# Binder mutations against a Streptomyces response regulator transcription factor

The target is a response regulator transcription factor from Streptomyces, possibly a single domain of it: MDHPPVIDEVELRILRLLCEGLGEAAIGRRVGLGHRTVQRRMRNLMTRWQVSGRVALGARAQELGLLSASGKG

The binder is a nanobody, and the first lead is this starting design: QVQLQESGGGSVQAGGSLRLSCVASGSGIEVPRMDWYRQAPGKQRELVAGISRDGSTKYGDFVKGRFTISRDNAKNTVYLQMDSLKPEDTAVYYCAAIVRLPNGYYYQYWGHGTQVTVSS

Predicted structure:
Amino acid sequence: MDHPPVIDEVELRILRLLCEGLGEAAIGRRVGLGHRTVQRRMRNLMTRWQVSGRVALGARAQELGLLSASGKG
Amino acid sequence: QVQLQESGGGSVQAGGSLRLSCVASGSGIEVPRMDWYRQAPGKQRELVAGISRDGSTKYGDFVKGRFTISRDNAKNTVYLQMDSLKPEDTAVYYCAAIVRLPNGYYYQYWGHGTQVTVSS
């Protein structure tokens, strides 16, 4: 049986915008999702990674190498 | 199917050097992160070094400038140049990677490990 994913591409887009300082409504507009959907995806990610809050989520993402220069194209 | 394959391990005398390699293979994959970990008998596995696709690096504190991580993005291959080796560097060294599959999901994969033995 396969391991669960670390993150999907939509969640990664949300996470990167969050770390740029955007609020959830603005993130939703950028990724084409409703505000509540963005909130739900962030909560699911926090549960999956066993972290609480936006700062811890960002720190974990940085630790995993998911935030660096993927936008540095 | 994704596979990570390490190579380059072996035995050397203290003060010597080794170069480890790891290739991530699979159809349609992207590899944003590749890492080296090690585990010595009786110890917990610890991060040696990690590198992202953009070249950003991270090293375990014990490395103290003796090891250098690099990668070839076109080949999805990570390298660890290990210089000034000490007996306490003796361990199994594991390649690990975060891999994006064609389904758009990111997964962590591990290699089987390669033994590094440093003699006095």
């Amino acid at each position: 049986m396969d391991h669960p994913p670390v993150i999907d591409e939509v969640e990664l887009r949300i996470l990167r915008l969050l770390c740029e300082g955007l609020g959830e409504a603005a993130i939703g507009r950028r990724v084409g999702l409703g505000h509540r959907t963005v909130q739900r995806r962030m909560r699911n990610l926090m549960t999956r990674w066993q972290v609480s809050g936006r700062v811890a989520l960002g720190a974990r993402a940085q630790e995993l190498g998911l935030l660096s220069a993927s936008g540095k194209g | 199917q994704v596979q990570l394959q390490e190579s380059g391990g072996g035995s050397v005398q203290a003060g010597g050097s080794l170069r480890l390699s790891c290739v991530a293979s699979g159809s349609g994959i992207e590899v944003p992160r590749m890492d080296w970990y090690r585990q010595a008998p009786g110890k917990q596995r610890e991060l040696v070094a990690g590198i992202s696709r953009d070249g950003s690096t991270k090293y375990g504190d014990f490395v103290k400038g003796r090891f250098t991580i690099s990668r070839d993005n076109a080949k999805n291959t990570v390298y660890l140049q290990m210089d000034s080796l000490k007996p306490e560097d003796t361990a199994v060294y594991y390649c690990a990677a975060i891999v994006r599959l064609p389904n758009g999901y990111y997964y962590q994969y591990w290699g089987h490990g390669t033994q590094v033995t440093v003699s006095s």

Structures and outcomes here are computed, not measured: each effect on binding is judged from how a structure prediction model rates the interface. Residues are numbered sequentially along each chain.

## R33Y

What happens when the binder's R33, in CDR1, becomes tyrosine?

Prediction: R33Y is predicted to bind worse than the starting design. The mutation swaps a long, positively charged side chain for an aromatic, uncharged one. Neither the old nor the new residue has a reliably placed position against the target, so the contacts cannot explain the drop. The starting design remains the current lead.

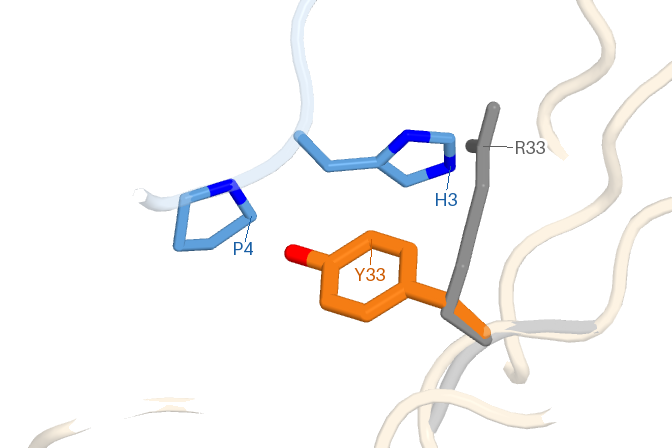
Close-up of R33Y near target residues H3 and P4, with the old binder laid onto the new pose; the old side chain is gray, the new one orange and the target blue. These views use one predicted model apiece and draw its polar contacts as dashes; a bond that most other predictions lack is treated as absent in the text.

## R33K and Y105W

What if R33 becomes lysine while Y105, in CDR3, becomes tryptophan?

Prediction: the pair is predicted to be neutral, ranking about level with the current lead. In the modelled complex, the binder's K33 lies against L64 and G65 of the target, while W105 covers P5, I7, D8 and R48. The starting design offers no dependable contacts for comparison. These new contacts evidently do not amount to a better predicted interface, and the model does not show why. The starting design stays in the lead.

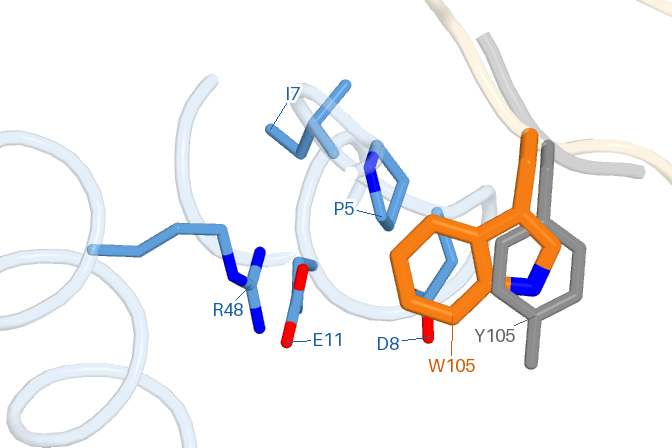
Close-up of Y105W beside target residues P5, I7, D8, E11 and R48.

## R33Y and D54M

How does tyrosine at position 33 fare when D54, in CDR2, also becomes methionine?

Prediction: this candidate is inferior by the score. D54M replaces a negative charge with a flexible, nonpolar side chain, yet neither M54 nor Y33 settles into a trustworthy position on the target. With no reliable contacts before or after, the cause stays open, and the two mutations cannot be separated. The current lead is still the starting design.

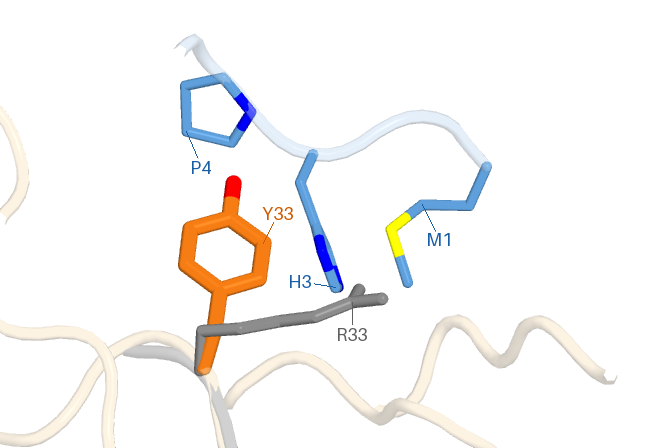
Close-up of R33Y near target residues M1, H3 and P4, with the old binder laid onto the new pose.

## G104R and Y105N

What do two neighbouring CDR3 changes do, with G104 becoming arginine and Y105 becoming asparagine?

Prediction: the pair ranks far higher than the starting design. The binder's R104 now rests against the target's E9 and forms a salt bridge with it. N105 sits against D8, and its side chain hydrogen-bonds to the backbone of E9. A likely reason is that a positive and a polar side chain suit this acidic stretch of the target, though the two mutations arrive together and their shares are unknown. Both are carried forward, and this design becomes the current lead.

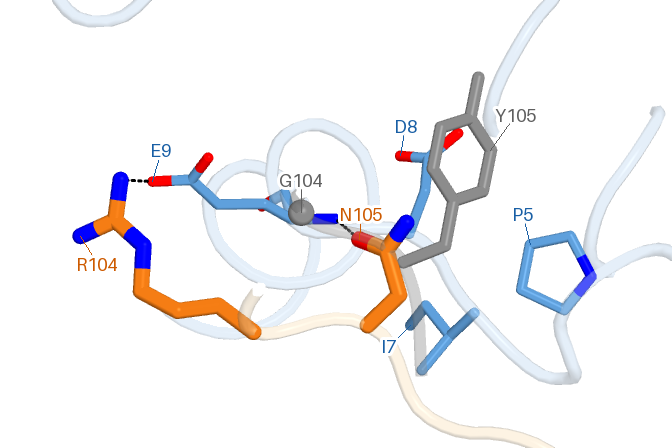
Close-up of G104R and Y105N beside target residues P5, I7, D8 and E9.

## K58G, R104Y and Y106L

Can the lead accept glycine at K58 in CDR2, together with tyrosine at R104 and leucine at Y106 in CDR3?

Prediction: the triple mutation is predicted to be deleterious. In the current lead, K58 forms a salt bridge with the target's E63, although it also sits near the like-charged R60; G58 makes no lasting contact. Y104 still touches E9 but has no charge to pair with it. L106 keeps the backbone-to-backbone hydrogen bonds with V6 and I7 and the packing on I7, but loses L12 and L66. The binder's R33 also loses its salt bridge with E63. Lost charge pairing is a plausible reason, but no single mutation can be blamed. The lead is unchanged.

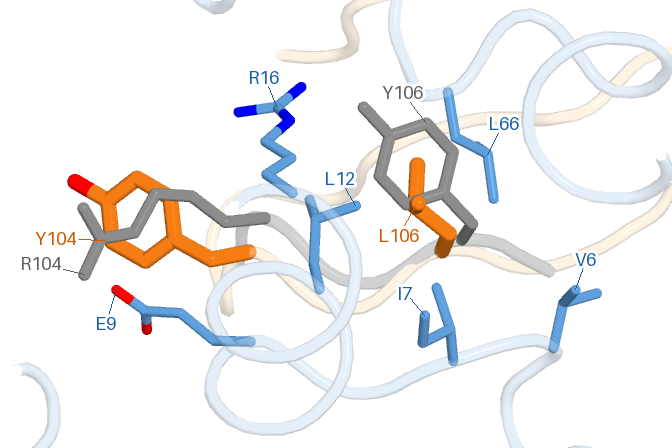
Close-up of R104Y and Y106L beside target residues V6, I7, E9, L12, R16 and L66.

## Y107L and Q108Y

What if Y107 becomes leucine and the adjacent Q108 becomes tyrosine, both in CDR3?

Prediction: predicted affinity decreases greatly. In the current lead, Y107 lies across H3, P4 and P5 of the target, while Q108 makes only slight contact with H3 and V6. In the variant, neither L107 nor Y108 has a reliably modelled place. Losing the aromatic ring at 107 may matter, but this pair cannot separate that from the change at 108. The current lead keeps its place.

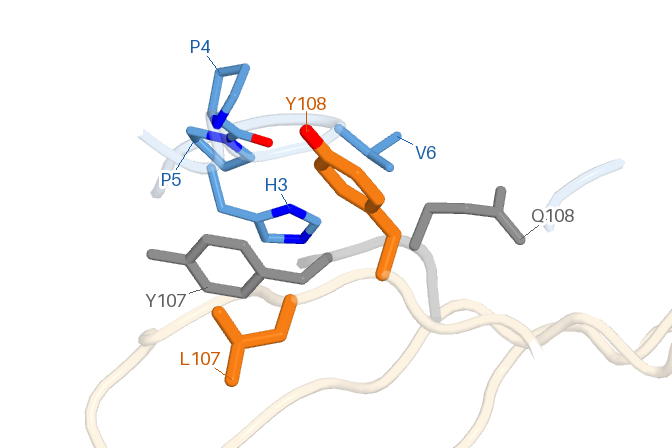
Close-up of Y107L and Q108Y near target residues H3, P4, P5 and V6, with the variant laid onto the earlier design's pose.

## R33P

Does the current lead tolerate proline in place of R33?

Prediction: R33P ranks far lower. The lead's R33 pairs with the target's E63 through a salt bridge, hydrogen-bonds to that residue's backbone and rests on L64. P33 makes only a marginal contact with G65. The modelled pose also shifts: K58 loses its salt bridge with E63, and N105 loses its hydrogen bond to the E9 backbone while gaining contact with P5. The likeliest reason is that proline's side chain has neither the charge nor the polarity to replace what arginine does. R33 stays in the lead.

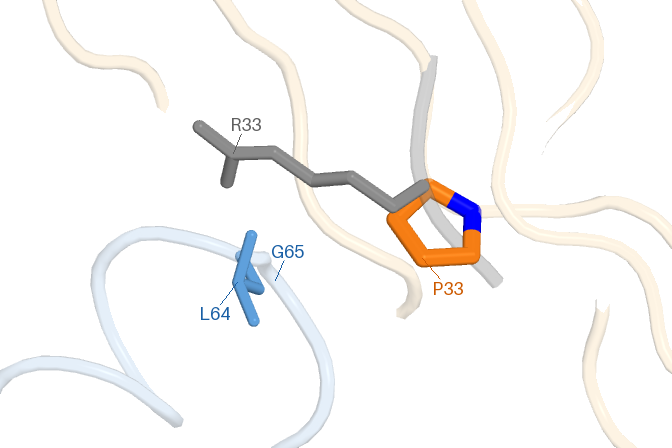
Close-up of R33P beside target residues L64 and G65, with the old binder laid onto the new pose.

## Y107S

What does serine do in place of Y107, with nothing else changed?

Prediction: this single mutation is predicted to bind much worse. Tyrosine at 107 covers the target's H3, P4 and P5; serine there has no confidently modelled contact. The probable reason is size, since a small polar side chain cannot cover the same surface as a broad aromatic one. Because Y107S stands alone, the predicted loss belongs to this position. Y107 remains in the current lead.

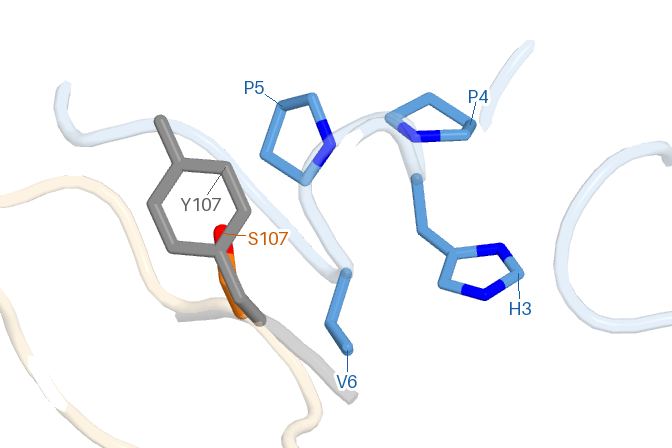
Close-up of Y107S near target residues H3, P4, P5 and V6.

## R33S and S52K

What if R33 becomes serine while S52, in CDR2, becomes lysine?

Prediction: the candidate is predicted to be neutral, with a rank close to the current lead's. S33 gives up arginine's salt bridge with the target's E63 but hydrogen-bonds to the backbone of L64. K52 hydrogen-bonds to the backbone of Q62 and packs against G65, where S52 has only faint contact with E63 and G65. The new polar contacts may offset the lost ones. Neither mutation is carried forward.

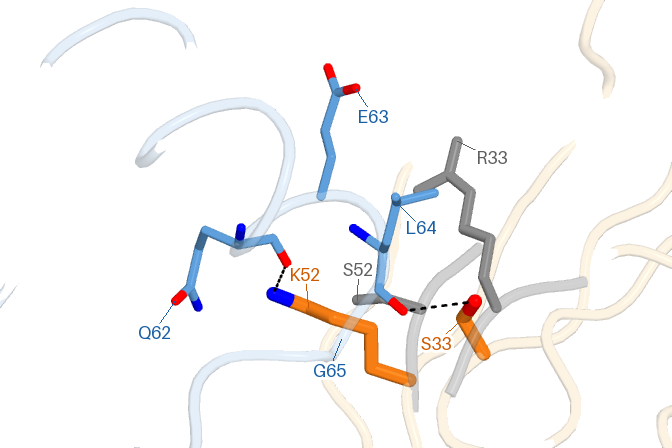
Close-up of R33S and S52K beside target residues Q62, E63, L64 and G65.

## S52T and N105Y

How does the lead respond to threonine at S52 combined with tyrosine at N105?

Prediction: the pair is far inferior by the score. T52 settles against the target's G65, and Y105 touches P5 and D8, so contact is not simply absent. However, N105's hydrogen bond to the E9 backbone disappears, as do the salt bridges from R33 to E63 and from R104 to E9. Weaker polar and charge pairing is the likely reason, though the two mutations remain entangled. The current lead holds.

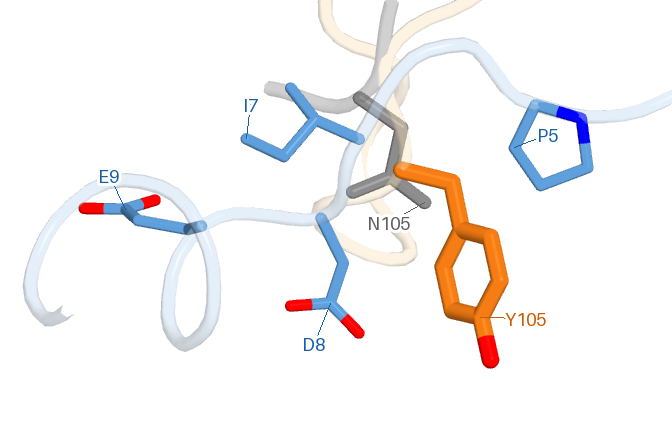
Close-up of N105Y beside target residues P5, I7, D8 and E9.

## R33I

Can isoleucine, a nonpolar side chain, stand in for R33?

Prediction: R33I is predicted to be strongly deleterious. The arginine's salt bridge and backbone hydrogen bond at the target's E63, along with its packing on L64, give way to an isoleucine with no dependable position. Isoleucine can neither carry charge nor hydrogen-bond through its side chain, which probably explains the fall. The lead keeps R33.

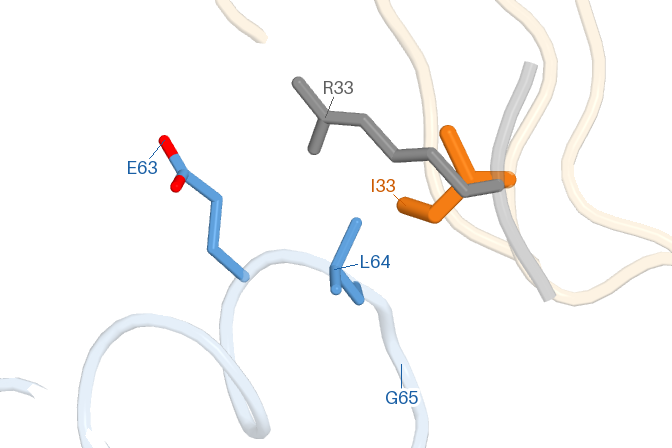
Close-up of R33I near target residues E63, L64 and G65.

## R53Y and K58R

What follows from two CDR2 changes, R53 to tyrosine and K58 to arginine?

Prediction: predicted affinity is essentially unchanged. R53 has no lasting contact in the current lead, whereas Y53 reaches S70 and G71 of the target. R58 still packs on E63, but K58's salt bridge is gone. Elsewhere, R33 loses its salt bridge with E63, P32 loses its contact with G65, and N105 loses its hydrogen bond to the E9 backbone. Gains and losses may roughly cancel. Neither mutation is adopted.

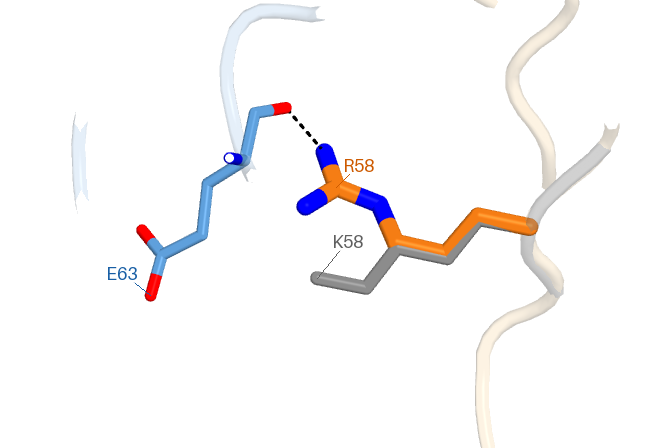
Close-up of K58R beside target residue E63, with the old binder laid onto the new pose.

## S52I

What does isoleucine do at S52 on its own?

Prediction: S52I ranks far higher than the current lead. Serine only grazes the target's E63 and G65, while I52 packs firmly on G65. R33 loses its salt bridge with E63 in this model, yet the ranking still rises. A larger, nonpolar side chain probably suits this spot better than small, polar serine. I52 is carried forward alongside R104 and N105 in the new current lead.

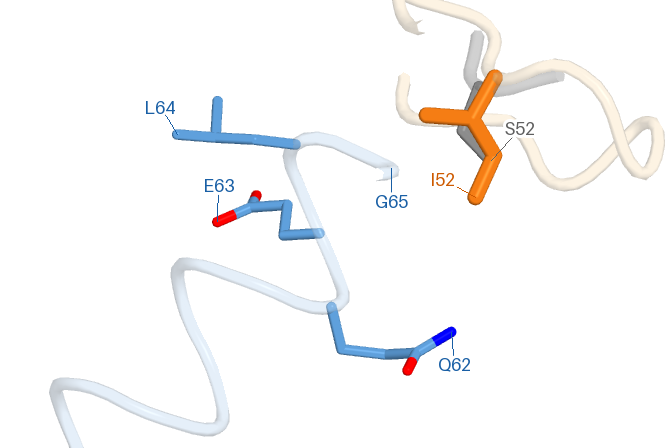
Close-up of S52I beside target residues Q62, E63, L64 and G65.

## P32I

Can P32, in CDR1, be exchanged for isoleucine?

Prediction: P32I is predicted to bind far worse. Proline lightly touches L64, G65 and L66 of the target; isoleucine packs on G65 but no longer reaches the two leucines. Both side chains are nonpolar, and this modest change in contacts does not fully account for so large a drop. P32 stays in the current lead.

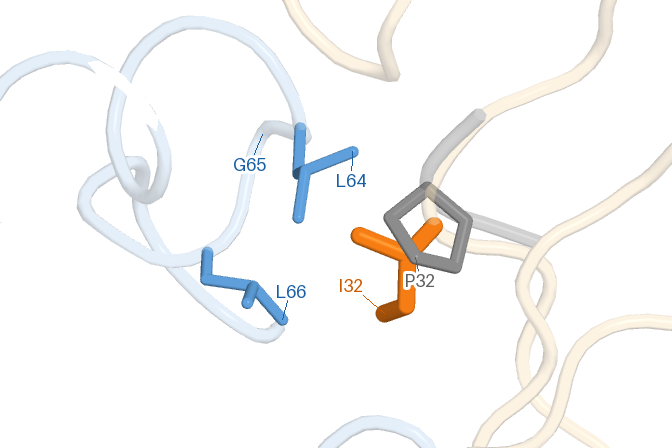
Close-up of P32I beside target residues L64, G65 and L66.

## G28I, I98L and Y106F

What if G28 in CDR1 becomes isoleucine, I98 in CDR3 becomes leucine and Y106 in CDR3 becomes phenylalanine?

Prediction: the triple mutation is superior by the score, a plain gain. Position 28 has no lasting target contact before or after. L98 keeps I98's packing on V6 and L64 and adds L66. F106 preserves the backbone-to-backbone hydrogen bonds with V6 and I7 and the packing on I7, L12 and L66. Elsewhere, P32 gains L66 and N105 gains P5. Extra nonpolar contact may help, but the three mutations are not separated. All three are carried forward into the new current lead.

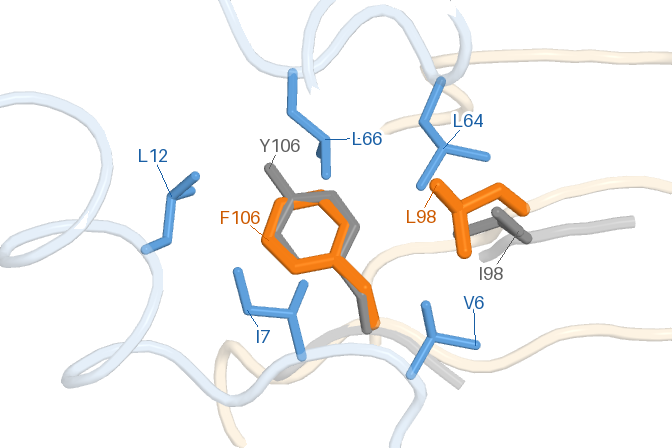
Close-up of I98L and Y106F beside target residues V6, I7, L12, L64 and L66.

## R33P, L98F and N103D

How does the lead take proline at R33, phenylalanine at L98 and aspartate at N103, the last two in CDR3?

Prediction: predicted affinity falls sharply. In the current lead, R33 hydrogen-bonds to the backbone of the target's E63 and packs on L64, L98 packs on V6, L64 and L66, and N103 makes slight contact with M1. None of the three replacements has a reliably modelled place. Losing arginine's polar contact is a plausible contributor, but the shares cannot be divided. The lead is unchanged.

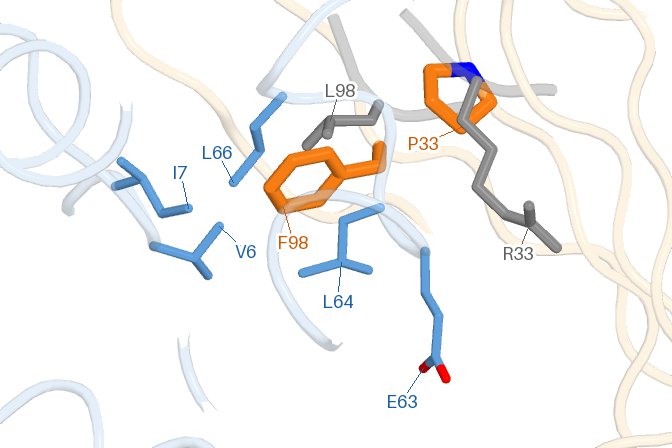
Close-up of R33P and L98F near target residues V6, I7, E63, L64 and L66.

## The best design

Which design ranks highest overall?

It is the lead carrying G28I, S52I, I98L, G104R, Y105N and Y106F, predicted to bind far better than the starting design: QVQLQESGGGSVQAGGSLRLSCVASGSIIEVPRMDWYRQAPGKQRELVAGIIRDGSTKYGDFVKGRFTISRDNAKNTVYLQMDSLKPEDTAVYYCAALVRLPNRNFYQYWGHGTQVTVSS

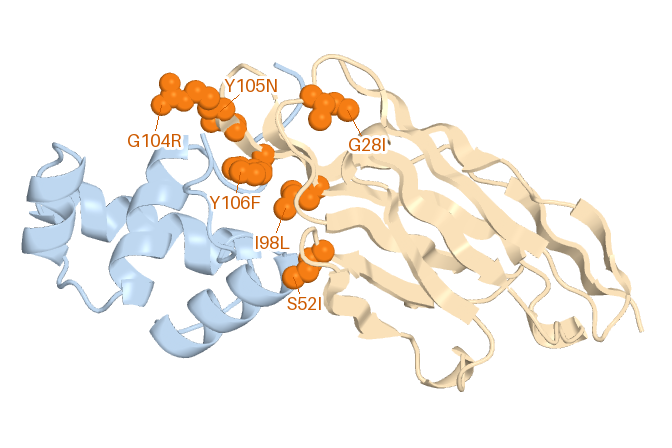
The whole final complex, with the target pale blue, the binder pale orange and the side chains that differ from the start shown as orange spheres.

## What this target wants from a binder

Which positions carry the interface, and what does each need?

The predictions favor a mostly nonpolar CDR3 surface flanked by a few well-placed polar contacts. Y107 should stay a broad aromatic, covering M1, H3, P4 and P5 of the target in the final model; serine alone is predicted to be very costly. At 106, an aromatic ring packs on I7, L12 and L66, and at 98, leucine suits V6, L64 and L66. The support for F106 and L98 comes from combined mutations, so it is less certain.

Near the target's E9, the predictions favor R104 for its charge and N105 for its polar side chain, again judged as a pair. At 33, arginine is the safest choice: proline and isoleucine each rank far lower alone, while serine holds level only alongside S52K. At 52, isoleucine against G65 is the clearest single gain. P32 is best left alone, although the contacts do not fully say why.

What should be avoided? Chiefly, small side chains at 107 and nonpolar replacements at 33. Added contact is also no guarantee: Y53 and W105 both touch more of the target in candidates that rank no higher.